# Shaping a nanobody against a MoaD/ThiS family protein

Our starting design was a nanobody, modelled against a MoaD/ThiS family protein from Ignisphaera aggregans.

Target sequence: MRLKIKLFSVYKEAFGLHEITVELHANEITVENLINTLATISAKFNKIVKEFPPAILVNGLPLQKSDKIYGDCEVVLFPPASGGFLVKSFSSLRGTSNSKIS

Starting nanobody: QVQLQESGGGSVQAGGSLTLSCAASGYTGSIKYTGWFRQAPGKENEGVAAISRGGRITTYADSVKGRFTISRDNAKDTVYLRMNSLKPEDTAIYYCASGSDITLDPDEVDYWGQGTQVTVSS

This is the structural model for those sequences.
């Protein structure tokens, strides 16, 4: 399976990368194991995900850490939507342009 | 000691293809990725593509996405950069690089190769 990982905010800053492709021989992976896989290749990312656990969208749908990802898809890592922080605008986000997203 | 040796550079006309190779030796357990960087005359060094040591994780600069493919031979510590649809703007010295944290930022690279010249004529 092939996953396209899009990184925003502190996760983008920790990697210094906007997009990472992960190729797996498996047909599924949990959200938690995907995050752990990314953490093995960046000490900065490993540190930031422990401090700031990311919110996860898979093909635009929110998933929890124990949920499984199947097939080829897009995975978005961004800061959790809690009071006081911005999430970057996406064209697919409820059809609203220029949403407060970072 | 970590050693990186590039090969496969040369001259090609715009629209052509080249494949670069980076043979690595002396890797420690802390080495997690191999990447390609380039520096054109009068320009800053910039990341092109990187691949994790296990070969499962890749990233590309936007300027090369869809044209370049990074890959590795699992049986050897050899990384390839297949460059298709080459443009004159791709003319540069290409450097193999490695380190502990995957990056396209040249300031965060731990080890550098010697470089190989790629020249794309219009």

Numbering runs sequentially along each chain, without an antibody scheme. The nanobody's CDR2 lay along the target's strand from Glu19 to Glu23, held by backbone hydrogen bonds, while its framework Lys65 formed a salt bridge with Glu19. CDR3 covered the target's Phe15, Leu17 and the stretch from Ile41 to Lys44.

Every structure and binding effect here was computed, not measured. A script chose substitutions, each time altering the best design so far, which I'll call the incumbent.

## 1. R56K, I57P and T58N

This variant was predicted to underperform the incumbent by far. In CDR2, Arg56 and Thr58 had bonded backbone to backbone with the target's Glu23 and Thr21, while Ile57 rested on Val22 and Ile41. Now no reliable pose emerged. Proline may have distorted the strand pairing, but we can't single it out.

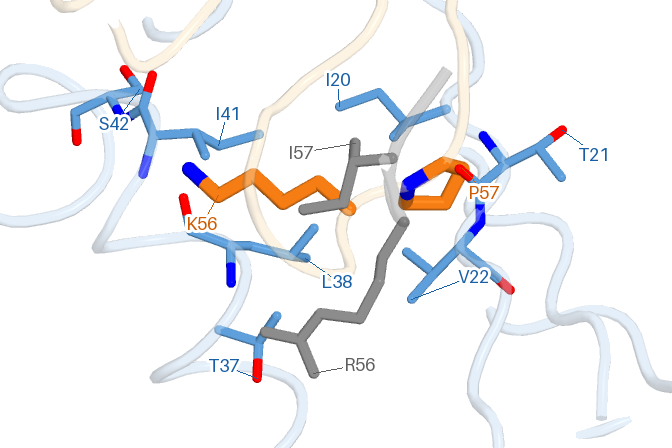
I57P and R56K, overlaid on the earlier pose near the target's Val22 and Ile41, with old side chains gray, new ones orange and target residues blue. These views use one predicted model apiece and draw its polar contacts as dashes; the text goes by what most predictions agree on, which may be fewer bonds.

## 2. D101E

I'd call D101E a predicted loser for binding. Like Asp101, the CDR3 glutamate touched the target's Ser42 and Ala43 and bonded to the Ala43 backbone. But neighbouring Ile102 lost its backbone bond to the target's Ile41, so the extra methylene perhaps shifted the loop.

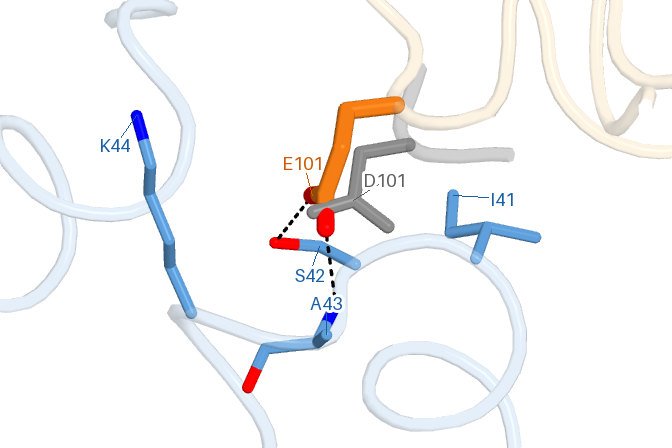
D101E beside the target's Ser42 and Ala43.

## 3. S100D, D101T and I102K

My guess from the prediction is that these greatly weakened binding. Ser100 had only grazed the target, but Asp101 and Ile102 had anchored CDR3, and the variant couldn't be placed confidently. Lysine would plausibly suit the target's greasy Phe15 and Ile41 poorly, though it wasn't tested alone.

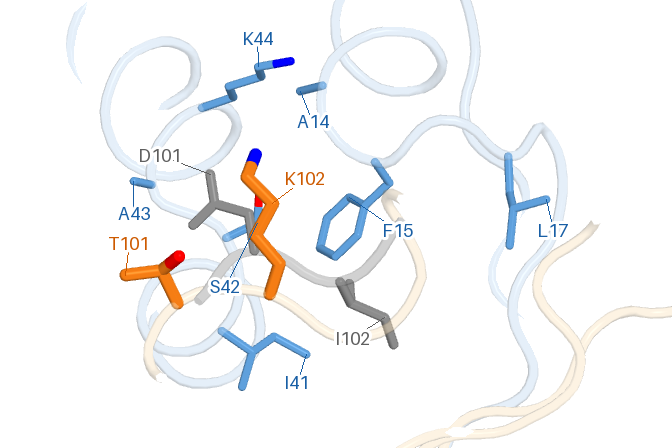
D101T and I102K near the target's Phe15, Ile41 and Ala43.

## 4. K32P

Against the incumbent, K32P fell short in the prediction. Lys32, in CDR1, had brushed the target's Thr40 and Ile41; proline made no lasting contact. So small a loss hardly explains the result.

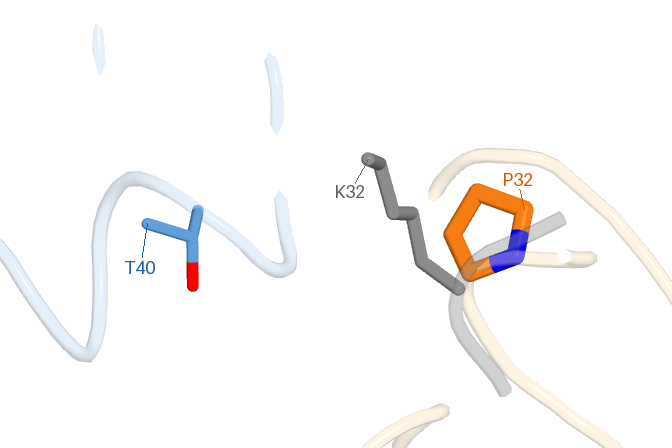
K32P near the target's Thr40.

## 5. I57N, T59V and D101L

I'd call this set a heavy loser for predicted binding. No trustworthy pose remained. It removed Ile57's hydrophobic side chain and the polar groups of Thr59 and Asp101, residues that had bonded to the target's backbone at Glu19 and Ala43. Any of these could have mattered.

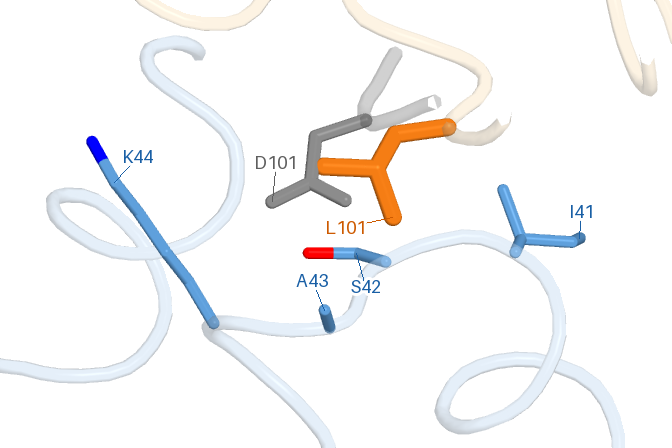
D101L near the target's Ser42 and Ala43.

## 6. I57F

My guess, following the model, is that I57F strengthened binding. Where isoleucine had reached only the target's Val22 and Ile41, the ring added Ile20, Thr37 and Leu38, apparently filling a hydrophobic hollow between strand and helix. In CDR3, Asp101 gained a bond to the target's Lys44 backbone and Ile102 reached Ile20, although Leu104 left Leu17. This became the incumbent.

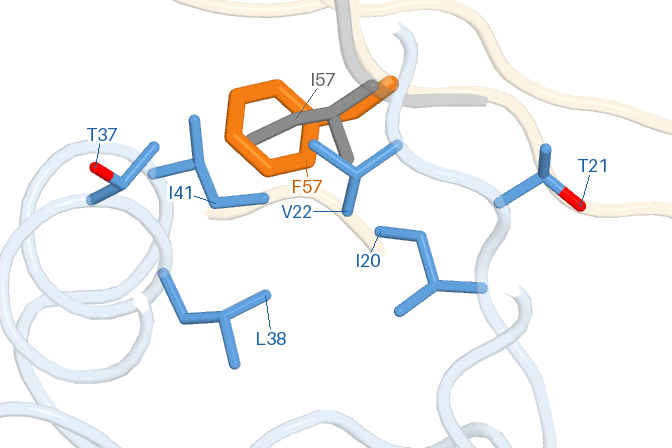
I57F among the target's Ile20, Val22, Thr37, Leu38 and Ile41.

## 7. D101L

D101L, now on its own, was predicted to trail the incumbent badly. Aspartate had bonded to the target's backbone at Ala43 and Lys44; leucine merely skimmed Ile41 and Ser42, and packing loosened at binder positions 57, 59 and 102. I infer that a short carboxylate suited the backbone NH groups at the start of this helix.

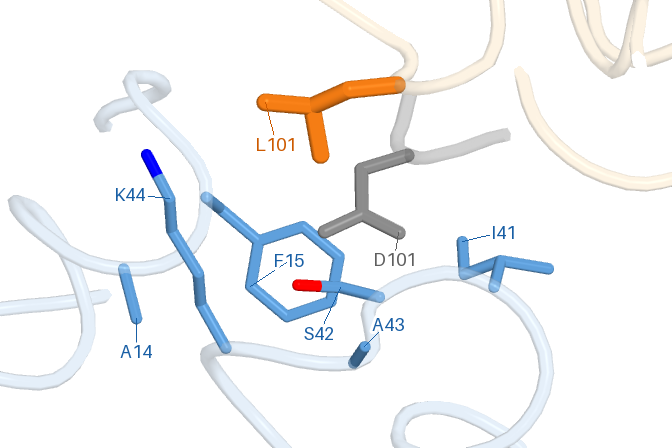
D101L beside the target's Ser42, Ala43 and Lys44.

## 8. F57Y

I'd call F57Y neutral for predicted binding. Tyrosine kept the ring's contacts except the target's Leu38. Leu104 gained a backbone bond to the target's Gly16, while Asp101 lost its bond to Lys44. The hydroxyl seemed tolerated but unhelpful, and Phe57 stayed.

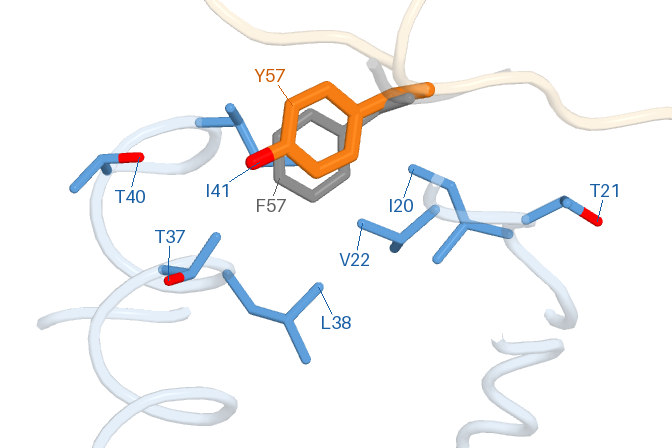
F57Y near the target's Ile20, Val22, Leu38 and Ile41.

## 9. I102F

My reading of the prediction is that I102F strengthened binding. This CDR3 ring kept isoleucine's packing on the target's Phe15, Ile20 and Ile41, preserved the Ile41 backbone bond, and added Leu17. Fuller hydrophobic coverage probably outweighed the packing lost by the binder's Thr59 and Asp101. We carried Phe102 forward.

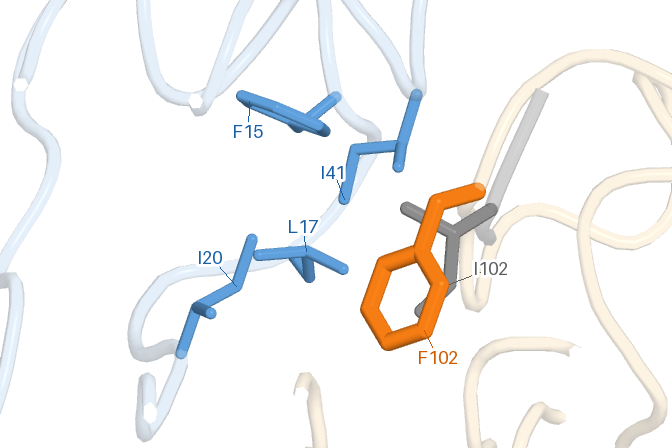
I102F among the target's Phe15, Leu17, Ile20 and Ile41.

## 10. R56S

R56S roughly matched the incumbent in the prediction. Both CDR2 residues bonded to the target's Glu23 through the backbone, so arginine's charge was apparently dispensable. Arg56 remained.

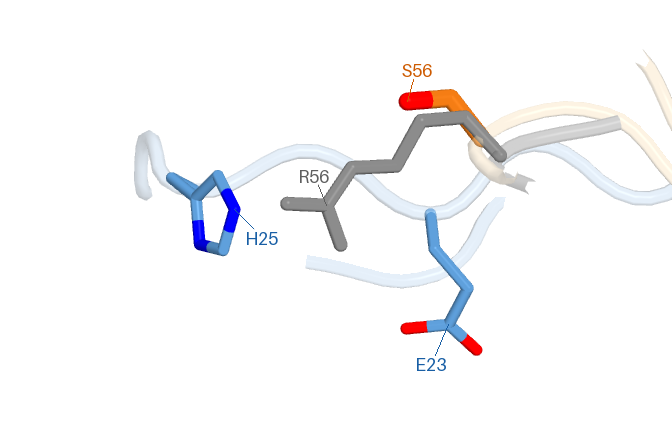
R56S near the target's Glu23 and His25.

## 11. L104Y

I'd call L104Y a major loser for predicted binding. In CDR3, tyrosine kept leucine's contact with the target's Leu17 and added a backbone bond to Phe15, while the binder's Lys32 gained one to the Thr40 backbone. These contacts don't account for the drop.

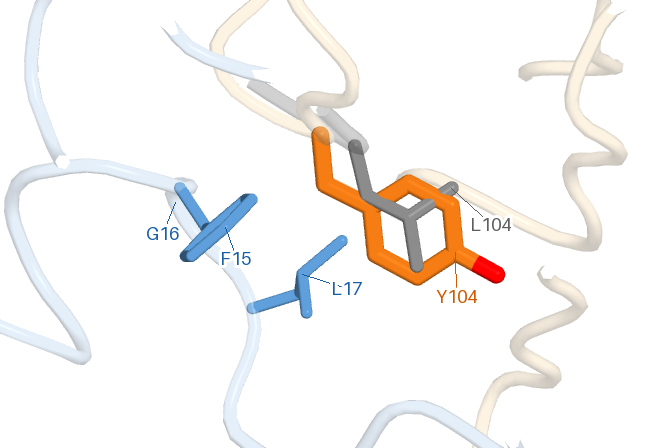
L104Y beside the target's Phe15, Gly16 and Leu17.

## 12. S100E, L104F and D105N

My guess from the model is that these strengthened binding. Phe104 kept the target's Leu17, covered Gly16 and bonded backbone to backbone with Phe15. Asn105 bonded to the target's Glu13 backbone, whereas aspartate had just grazed Gly16. Glu100, like serine, scarcely met the target's Ile41. The binder's Thr59 and Glu108 also gained packing. The credit belonged to the set, and all three entered the incumbent.

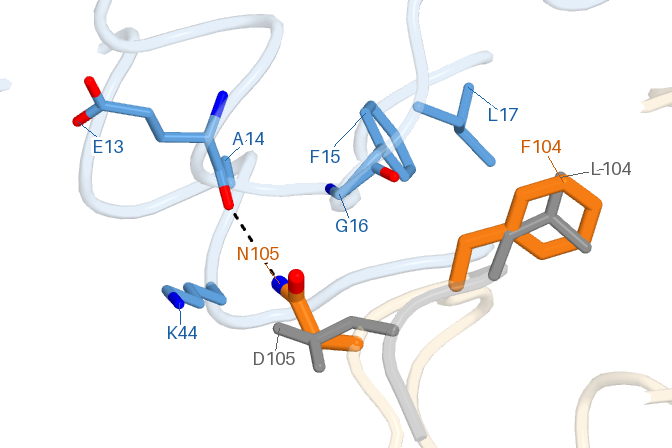
L104F and D105N along the target's Glu13, Phe15, Gly16 and Leu17.

## 13. F104I

F104I was predicted to rank far below the incumbent. Isoleucine held the target's Leu17 but lost Gly16 and the Phe15 bond, and the binder's Asn105 released Glu13. Branching close to the backbone may have hindered the loop's fit.

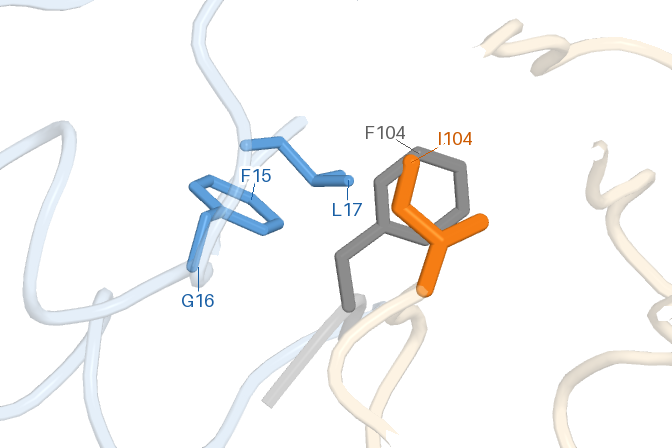
F104I beside the target's Phe15, Gly16 and Leu17.

## 14. F104M

I'd call F104M a draw for predicted binding. Methionine reproduced the ring's packing on the target's Gly16 and Leu17 and kept the Phe15 bond. That suggested nonpolar reach mattered more than aromaticity. We kept Phe104.

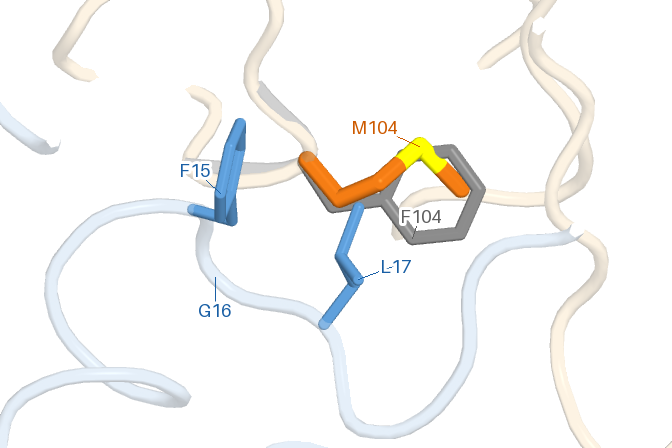
F104M beside the target's Phe15, Gly16 and Leu17.

## 15. S52I, D101E and E108Q

My guess, going by the prediction, is that these sharply weakened binding. Ile52 gave CDR2 a new contact with the target's Ile41, but Gln108 gave up the salt bridge to Lys44, and Glu101 kept the Ala43 bond while leaving Ser42. The binder's Phe102 also lost packing on Ile20 and Ile41. D101E had hurt alone earlier, but the blame here couldn't be divided.

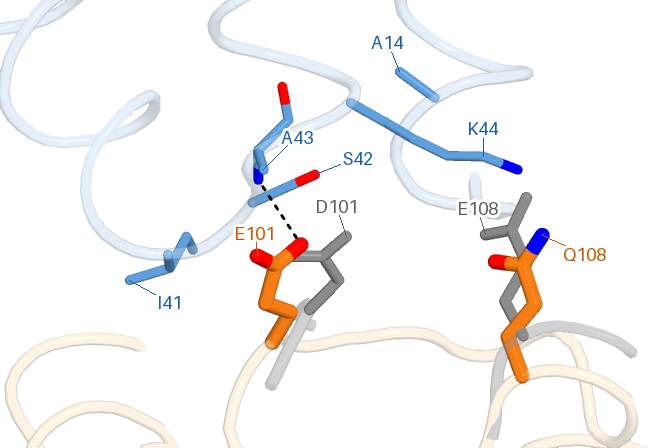
D101E and E108Q near the target's Ser42, Ala43 and Lys44.

## 16. F104D

Against the incumbent, F104D fared far worse in the prediction. Aspartate touched only the target's Leu17, and both it and the binder's Thr103 lost their bonds to the Phe15 backbone. A short, charged side chain presumably made a poor cover for this loop.

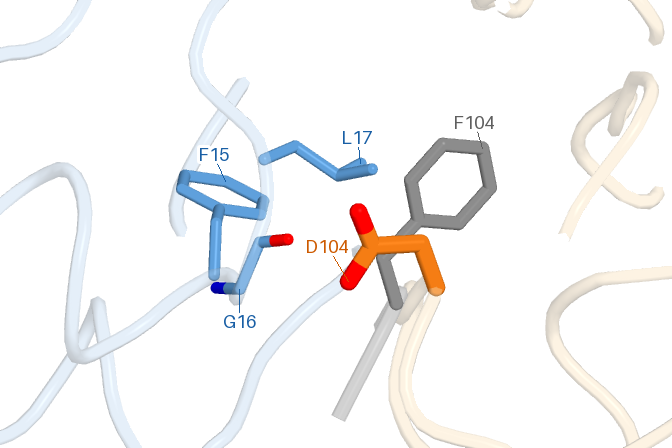
F104D beside the target's Phe15, Gly16 and Leu17.

## 17. T58Y

I'd call T58Y neutral for modelled binding. Tyrosine preserved CDR2's backbone bond to the target's Thr21, lay against Thr21 and Glu23, and hydrogen-bonded to Glu23. Perhaps those additions were too exposed to water to pay off. Thr58 stayed.

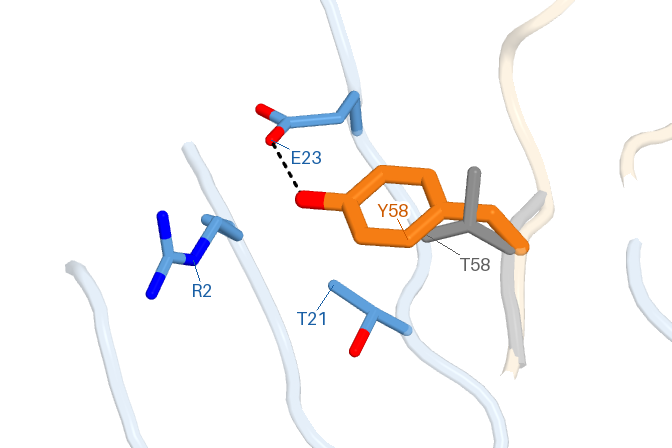
T58Y near the target's Thr21 and Glu23.

## 18. R56I

My reading of the model is that R56I left binding essentially unchanged. Isoleucine added contact with the target's Val22 and retained the Glu23 backbone bond. As with serine, the backbone seemed to do the work, and Arg56 was kept.

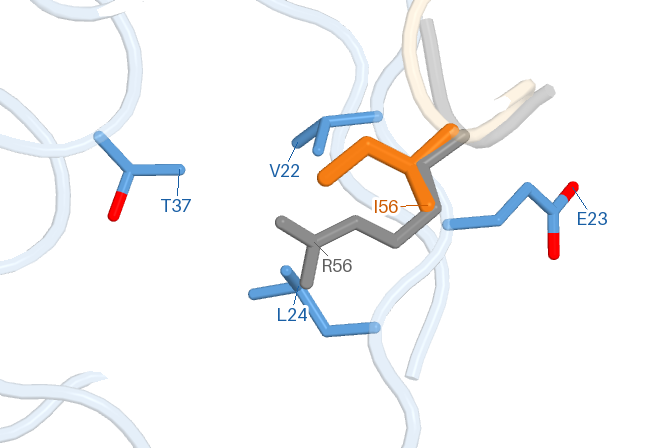
R56I near the target's Val22 and Glu23.

## 19. F104V

F104V was predicted to underperform the incumbent. Valine kept only the target's Leu17, while the binder's Asn105 lost its Glu13 bond and Glu108 its packing on Lys44. This resembled isoleucine, though the contacts don't say why valine cost less.

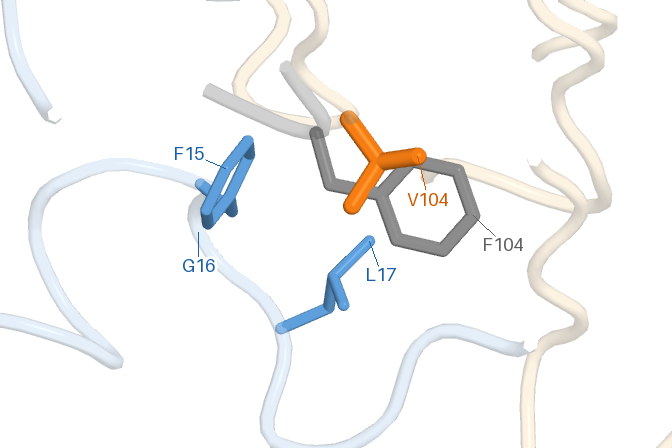
F104V beside the target's Phe15, Gly16 and Leu17.

## What this target wants

The best design was variant 12, carrying I57F, S100E, I102F, L104F and D105N. It was predicted to bind far better than the start, with a confidently modelled interface.

Final nanobody: QVQLQESGGGSVQAGGSLTLSCAASGYTGSIKYTGWFRQAPGKENEGVAAISRGGRFTTYADSVKGRFTISRDNAKDTVYLRMNSLKPEDTAIYYCASGEDFTFNPDEVDYWGQGTQVTVSS

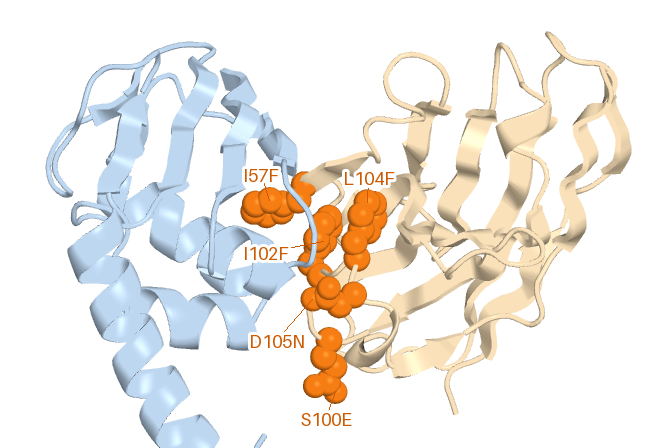
The final complex, with the target pale blue, the binder pale orange and the changed side chains as orange spheres.

So what did the predictions favor? They favored rings at binder positions 57 and 102, covering the target's hydrophobic surface around Ile20 and Ile41: phenylalanine or tyrosine at 57, phenylalanine at 102. They preferred aspartate at 101, against the Ala43 backbone, over glutamate or leucine. At 104 they favored phenylalanine or methionine, which covered the target's Gly16 as well as Leu17.

Binder positions 56 and 58 paired with the target's strand through their backbones and tolerated different side chains. Thr59, Thr103 and Asn105 bonded to the target's backbone, and Lys65 and Glu108 supplied salt bridges, though none of these five was varied alone.

The predictions argued against isoleucine, valine, aspartate or tyrosine at 104, against proline at 32, and against changing several anchoring residues at once.